The target is the glycine cleavage system H protein from an unclassified Coxiella.

Target sequence: MKRWLGSLSEELRYSKSHEWIQRESNGIFTVGITDFAQEQMGDLVYVELPDVDSRVVVNDTVAVLESVKTASDVYSPFMGKIVAINKKLQEDPSLISRSPYGEGWIYRIKADNENEFDKLLSSESYKILTKI

Starting binder sequence: MSEAQKLAKKLLEAAKKGKSIEAVIDGKKVTLEQLLEPEEAKKLEKFGLFGPLYAAASYEIDGKSYMVRPHDKNGKWELRKRELPQ

The predicted pose of the binder on its target:
């Protein structure tokens, strides 16, 4: 199985609520927040992670991120089931700030309909959203 | 409009002006202190109801500090609170 590298070889999609979504395998996707979103929040001090095996629908709050001065809900892009969480965030929320697209991943979801991934924002469309 | 949604709007407007506001939290009258600078609050407004960012404020009860923020859970607004570390 080939690993995609960088923005050119990796297929990342984005939500309007500032999640990035990466396709894994078998209808499973990794979700985190963008560098833009973590910059707006400042240093994170707390993460509320979901229960593994819980079911969610599109736009459900899956996780909550808190800084000293603000908070953010992390939403689901899909209907599906939570299959993994990044437990390291419970001890070190700053991983999201230091490595938002890598070690700062938040949860993984098995999508009921993986074709919904193709309806998410491209990198170009997301960049336009953030230039307001 | 719910009480949490009303508080969310008051917090954002007060944050843009750098002002504290008074509220009742858990039956106690408290002063909500702004955690955002006015320019940060304006930026939050631009991300509005899209974004995961809500204006948060702090308050103090019995020497302990808390953060409070509004939360929109599928159209049901609520207040969420967390004790801040010392």
């Amino acid at each position: 199985m080939k690993r995609w590298l960088g923005s050119l070889s990796e297929e990342l999609r984005y939500s309007k609520s500032h999640e990035w979504i990466q396709r894994e395998s078998n209808g499973i996707f990794t979700v985190g927040i963008t560098d833009f979103a973590q910059e707006q929040m400042g240093d994170l001090v707390y993460v509320e992670l979901p229960d593994v095996d819980s079911r969610v629908v599109v736009n459900d709050t899956v996780a909550v991120l808190e800084s000293v001065k603000t908070a953010s809900d992390v939403y689901s892009p899909f209907m599906g089931k939570i299959v993994a969480i990044n437990k390291k965030l419970q001890e070190d929320p700053s991983l999201i700030s230091r490595s938002p697209y890598g070690e700062g991943w938040i949860y993984r979801i098995k999508a009921d309909n993986e074709n919904e991934f193709d309806k998410l924002l491209s990198s170009e469309s997301y960049k336009i959203l953030t230039k307001i | 409009m719910s009480e949490a949604q009303k508080l969310a709007k008051k917090l954002l407007e007060a944050a843009k002006k750098g002002k504290s506001i008074e509220a009742v939290i858990d039956g106690k009258k408290v002063t909500l202190e702004q955690l955002l600078e006015p320019e940060e609050a304006k930026k939050l407004e631009k991300f509005g109801l899209f974004g995961p960012l809500y204006a948060a404020a702090s308050y103090e009860i019995d020497g302990k500090s808390y953060m409070v923020r509004p939360h929109d859970k599928n159209g049901k607004w609520e207040l969420r609170k967390r004790e801040l570390p010392q």

All structures and effects on binding described here are computed predictions of the interface, not measurements.

## Design 1: F47H and P52Y

With F47H and P52Y in the binder, binding is expected to decrease relative to the starting design, which serves as the first template. Helical F47 packs against target F36 and Q40, while loop residue P52 has no stable contact. The variant cannot be placed reliably on the target, and neither replacement can be singled out from this design.

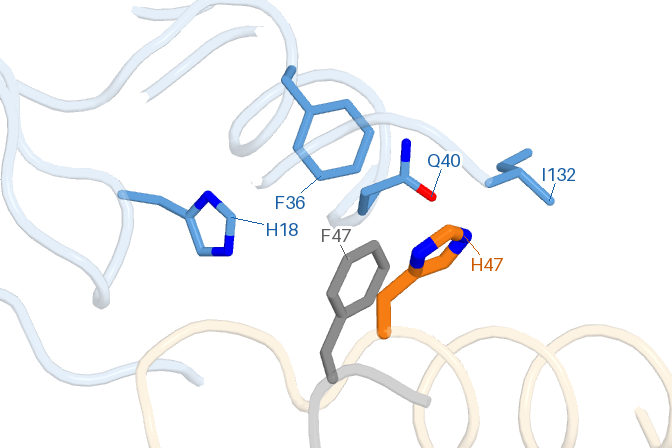
F47H near target H18, F36, Q40 and I132, with the old side chain gray, the new one orange and target residues blue. In every panel, a dashed line is a polar contact in that particular model; the text goes by what most predictions agree on, which may be fewer bonds.

## Design 2: F47H

F47H alone is predicted to leave affinity essentially unchanged. Histidine keeps the packing on target F36, gives up Q40 and hydrogen-bonds through its backbone to target H18. This tolerance suggests that the loss in design 1 involves P52Y, alone or in combination. The template is unchanged.

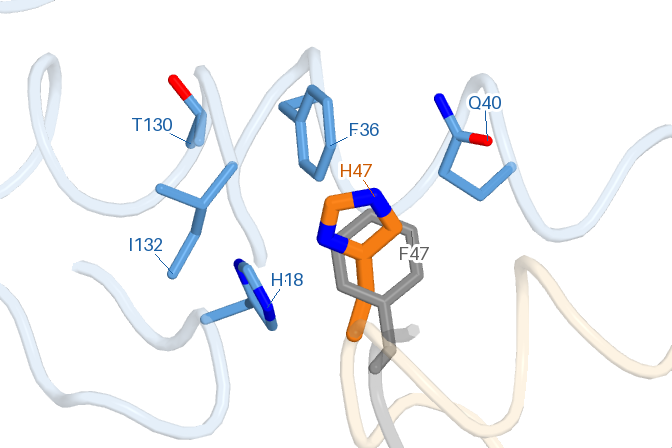
F47H with target H18, F36, Q40, T130 and I132.

## Design 3: P52Q and R69V

Together, P52Q and R69V appear beneficial to predicted binding. Unlike proline, binder Q52 engages the target: its side chain hydrogen-bonds to the backbone of S17 and D73, it packs on S17 and Y75, and its main chain pairs with that of D73. In the binder's fourth strand, V69 retains arginine's packing on target A71 but loses the salt bridge to E66. Elsewhere, binder K73 gains a salt bridge to target E48. The anchored loop is a plausible source of the gain, although neither replacement is isolated. Both enter the template.

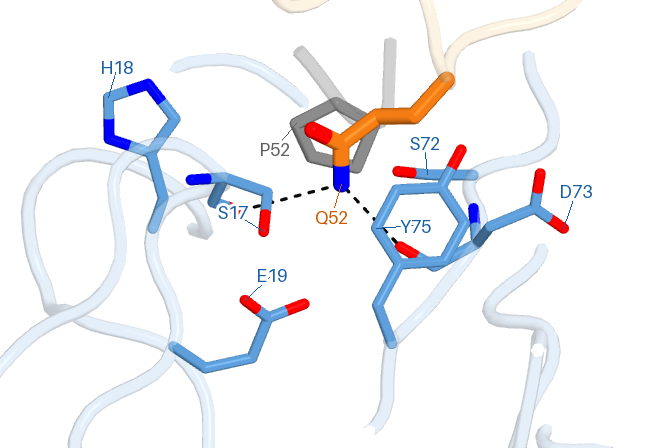
P52Q with target S17, H18, E19, S72, D73 and Y75.

## Design 4: D72N

After D72N, the computed affinity is much higher. Both side chains, in the binder's fourth strand, only graze target D73, while binder L35 and A56 gain packing on target V68 and T70, respectively. Direct contacts at position 72 do not explain the gain, but removing a negative charge near the acidic D73 may relieve repulsion. D72N is carried forward.

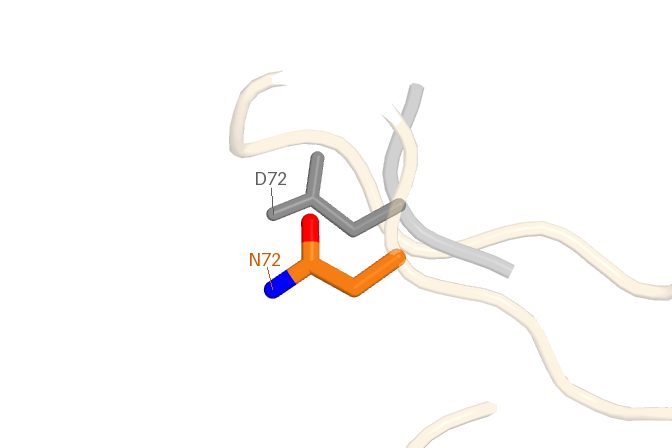
D72N, with no target residue near enough to be drawn.

## Design 5: K73M

The model assigns variant K73M a large loss in affinity. Binder K73, in the fourth strand, forms a salt bridge with target E48 and packs on T61. Methionine preserves the packing but cannot pair with the carboxylate, so the positive charge probably matters here. The template keeps lysine.

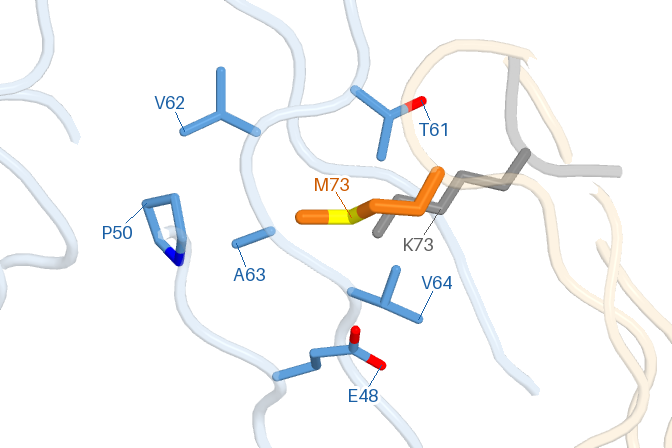
K73M with target E48, P50, T61, V62, A63 and V64.

## Design 6: A55G

Once A55G is introduced, binding is expected to fall far below that of the template. Either residue, in the binder's third strand, makes only marginal contact with target K69, yet binder L35 and A56 lose their packing on target V68 and T70. Glycine's flexibility may loosen the strand that supports these contacts. Alanine is retained.

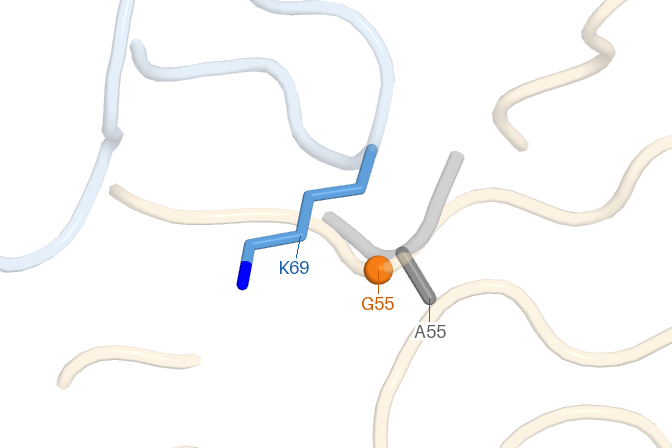
A55G beside target K69.

## Design 7: N74L

As a result of N74L, much of the predicted affinity is lost. Binder loop residue N74 hydrogen-bonds to the backbone of target T61, which a leucine side chain cannot do. The variant has no dependable binding pose, so the role of this bond remains an inference. The template keeps N74.

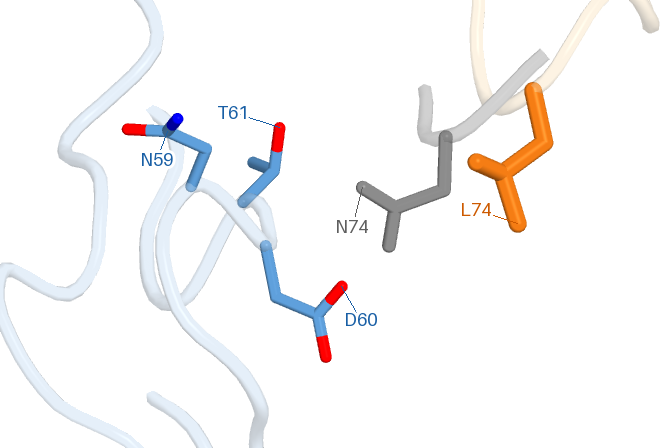
N74L, with the variant overlaid on the template's pose, near target N59, D60 and T61.

## Design 8: L44I

L44I appears favorable for predicted binding. In the binder's second helix, leucine lightly contacts target Q40, and isoleucine just reaches T70. The other changes lie elsewhere: binder E40 and L53 gain packing on target K69 and M41, respectively, and the binder G51 backbone hydrogen-bonds to target Y75. Binder L35 leaves target K69, and binder Y54 loses a hydrogen bond to target D73. The β-branched side chain may act indirectly by reseating its neighbors. This design becomes the template.

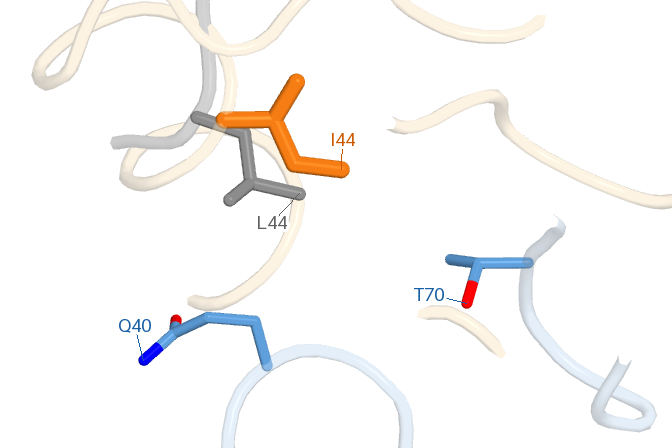
L44I with target Q40 and T70.

## Design 9: Q52Y

After Q52Y, the modelled affinity is much lower. Binder Y52 keeps the main-chain pairing with target D73 and the packing on Y75, and its backbone bonds to S72. However, glutamine's side-chain hydrogen bonds to the target S17 and D73 backbone disappear. In line with design 1, the site seems to suit a slender amide better than a bulky ring. Q52 stays.

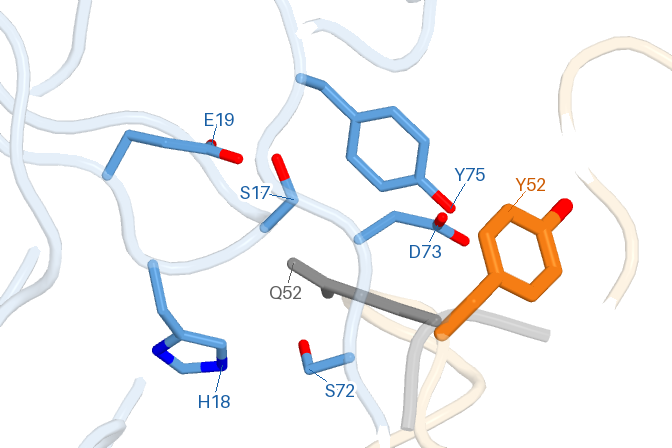
Q52Y with target S17, H18, E19, S72, D73 and Y75.

## Design 10: F47H

Variant F47H, made on the current template, shows no appreciable change in predicted affinity. Binder F47 now packs on target I132, whereas histidine packs on F36. As in design 2, either ring finds a hydrophobic partner, suggesting a permissive position. The template retains phenylalanine.

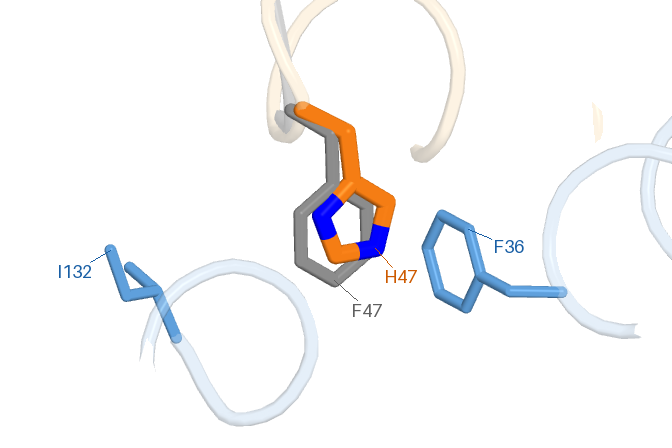
F47H with target F36 and I132.

## Design 11: N72A

With N72A, binding is expected to stay level with the template. Like asparagine, alanine at this binder position scarcely contacts target D73, and contacts elsewhere are both gained and lost. The amide thus seems dispensable, supporting the idea that D72N helps by removing a charge. N72 is kept.

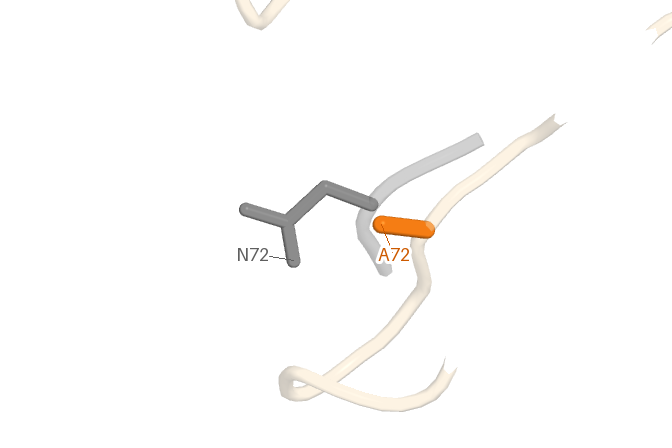
N72A, with no target residue within drawing range.

## Design 12: R80N

R80N is predicted to cause a large loss of affinity. From the binder's fifth strand, R80 forms salt bridges with target E48 and E66 and packs on V64. Asparagine, short and neutral, makes no lasting target contact, and binder H71 also loses its packing on V64. Reach and charge may both be needed, and arginine is retained.

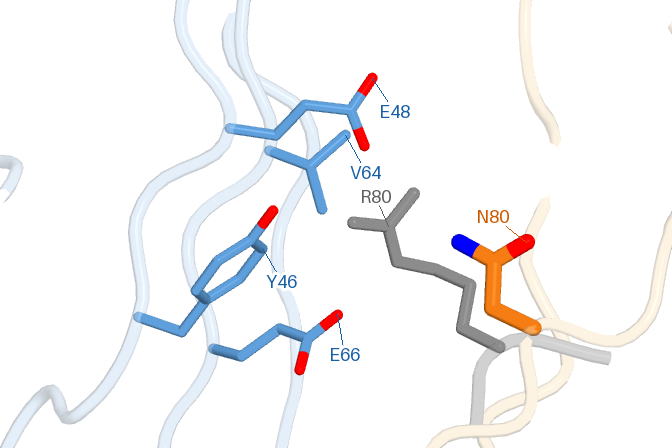
R80N with target Y46, E48, V64 and E66.

## Design 13: R80Y

R80Y appears strongly detrimental to predicted binding. Tyrosine is large but cannot reproduce arginine's salt bridges to target E48 and E66, and the model finds no reliable pose. Bulk alone seems a poor substitute at this acidic patch, so the template is unchanged.

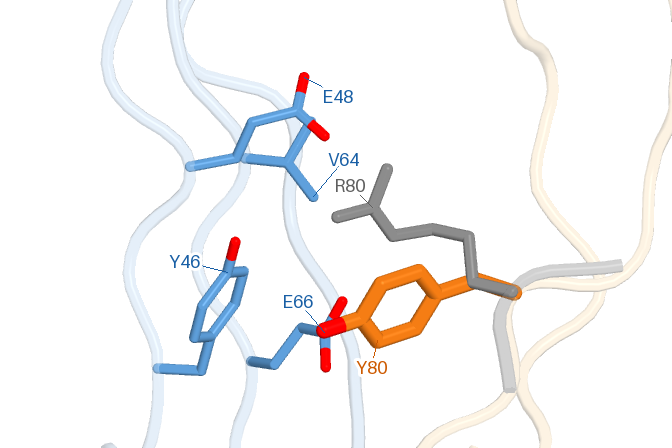
R80Y, with the variant overlaid on the template's pose, near target Y46, E48, V64 and E66.

## Design 14: Q52P

After Q52P, which restores the starting residue, the computed affinity is far lower. Proline has neither a backbone NH nor a side-chain amide to reproduce the hydrogen bonds of binder Q52 to target S17 and D73. The variant's placement is uncertain, but the outcome supports a contribution from glutamine in design 3. Q52 is kept.

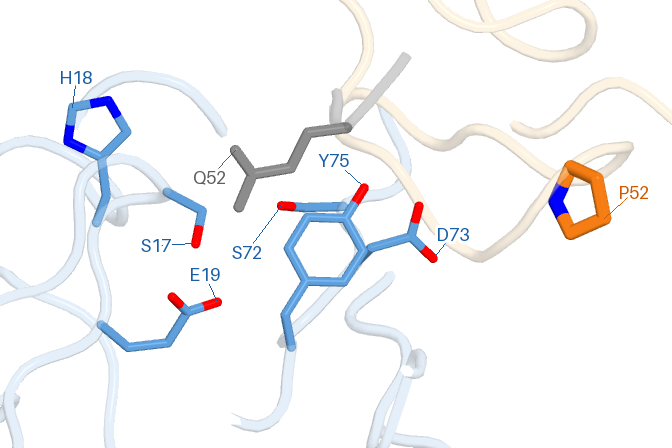
Q52P, with the variant overlaid on the template's pose, near target S17, H18, E19, S72, D73 and Y75.

## Design 15: E40R

For variant E40R, the prediction is a large loss in affinity. Binder E40, in the second helix, packs against target K69 and forms a salt bridge with it. Arginine probably turns this attraction into repulsion, although no trustworthy pose is available to show it. The template keeps glutamate.

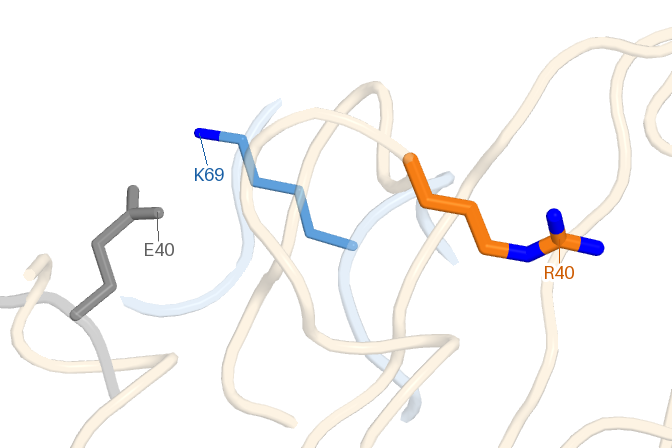
E40R, with the variant overlaid on the template's pose, beside target K69.

## Design 16: K46E and R80M

Once K46E and R80M are combined, binding is expected to decrease sharply. Binder position 46, in the second helix, only brushes target I132 before and after. Binder M80 packs on target V64 and E66 but forms neither of arginine's salt bridges. Given designs 12 and 13, the missing charge is the likelier cause, though a contribution from K46E cannot be excluded. Neither replacement is adopted.

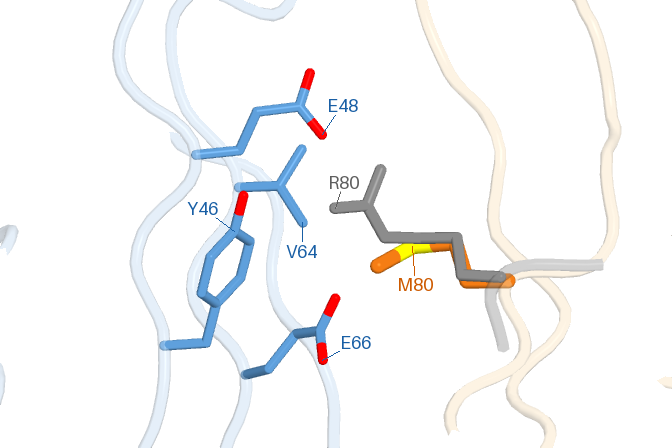
R80M with target Y46, E48, V64 and E66.

## Design 17: A55G

As a result of A55G on the current template, predicted affinity is again largely lost. Binder A55 lies at the fringe of target K69 and T70, and glycine holds no steady contact. The binder shifts, and its L35, L36 and E40 lose packing on target V68, T70 and K69, respectively. As in design 6, alanine seems to support the surrounding interface, and it is retained.

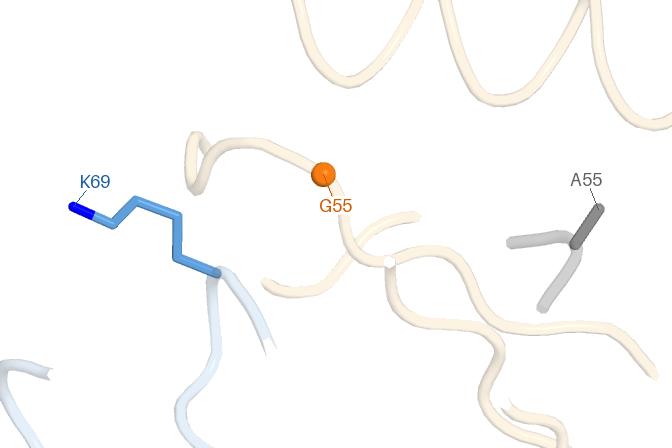
A55G beside target K69, with the template binder overlaid on the new pose.

## Final design and target preferences

The best design overall is design 8, which carries L44I, P52Q, R69V and D72N. It has a confidently modelled interface and is predicted to bind far better than the starting design.

Final binder sequence: MSEAQKLAKKLLEAAKKGKSIEAVIDGKKVTLEQLLEPEEAKKIEKFGLFGQLYAAASYEIDGKSYMVVPHNKNGKWELRKRELPQ

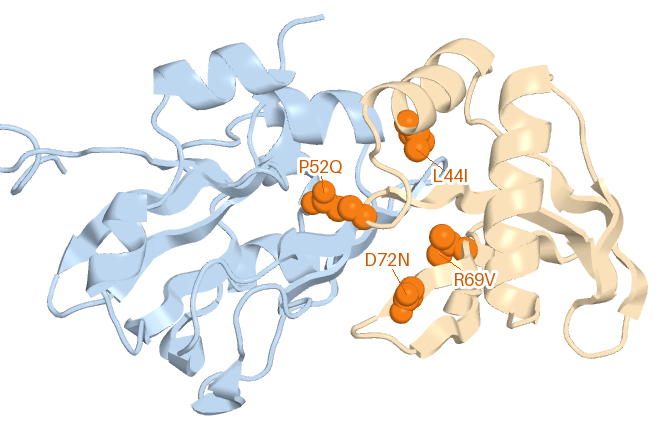
The final complex, with the target pale blue, the binder pale orange and side chains that differ from the start as orange spheres.

The predictions favor a binder that complements the target's charges. Target E48 and E66 call for long, positive side chains, supplied by binder K73 and R80, with R82 also pairing with E66. Target K69 favors an acidic partner at binder position 40. Near target D73, a neutral asparagine or alanine at binder position 72 is preferred to aspartate.

They also favor hydrogen bonds to the target backbone, from glutamine at binder position 52 to S17 and D73 and from asparagine at 74 to T61. The main chains of binder Y54 and A56 pair with target A71 and K69, and binder L35, L36 and L53 add hydrophobic packing around target V68 to T70. Despite little direct contact, isoleucine is preferred to leucine at binder position 44, while position 47 accepts phenylalanine or histidine.

On the binder, the predictions argue against neutralizing positions 73 or 80, reversing the charge at 40, or placing proline or tyrosine at 52, glycine at 55 or leucine at 74.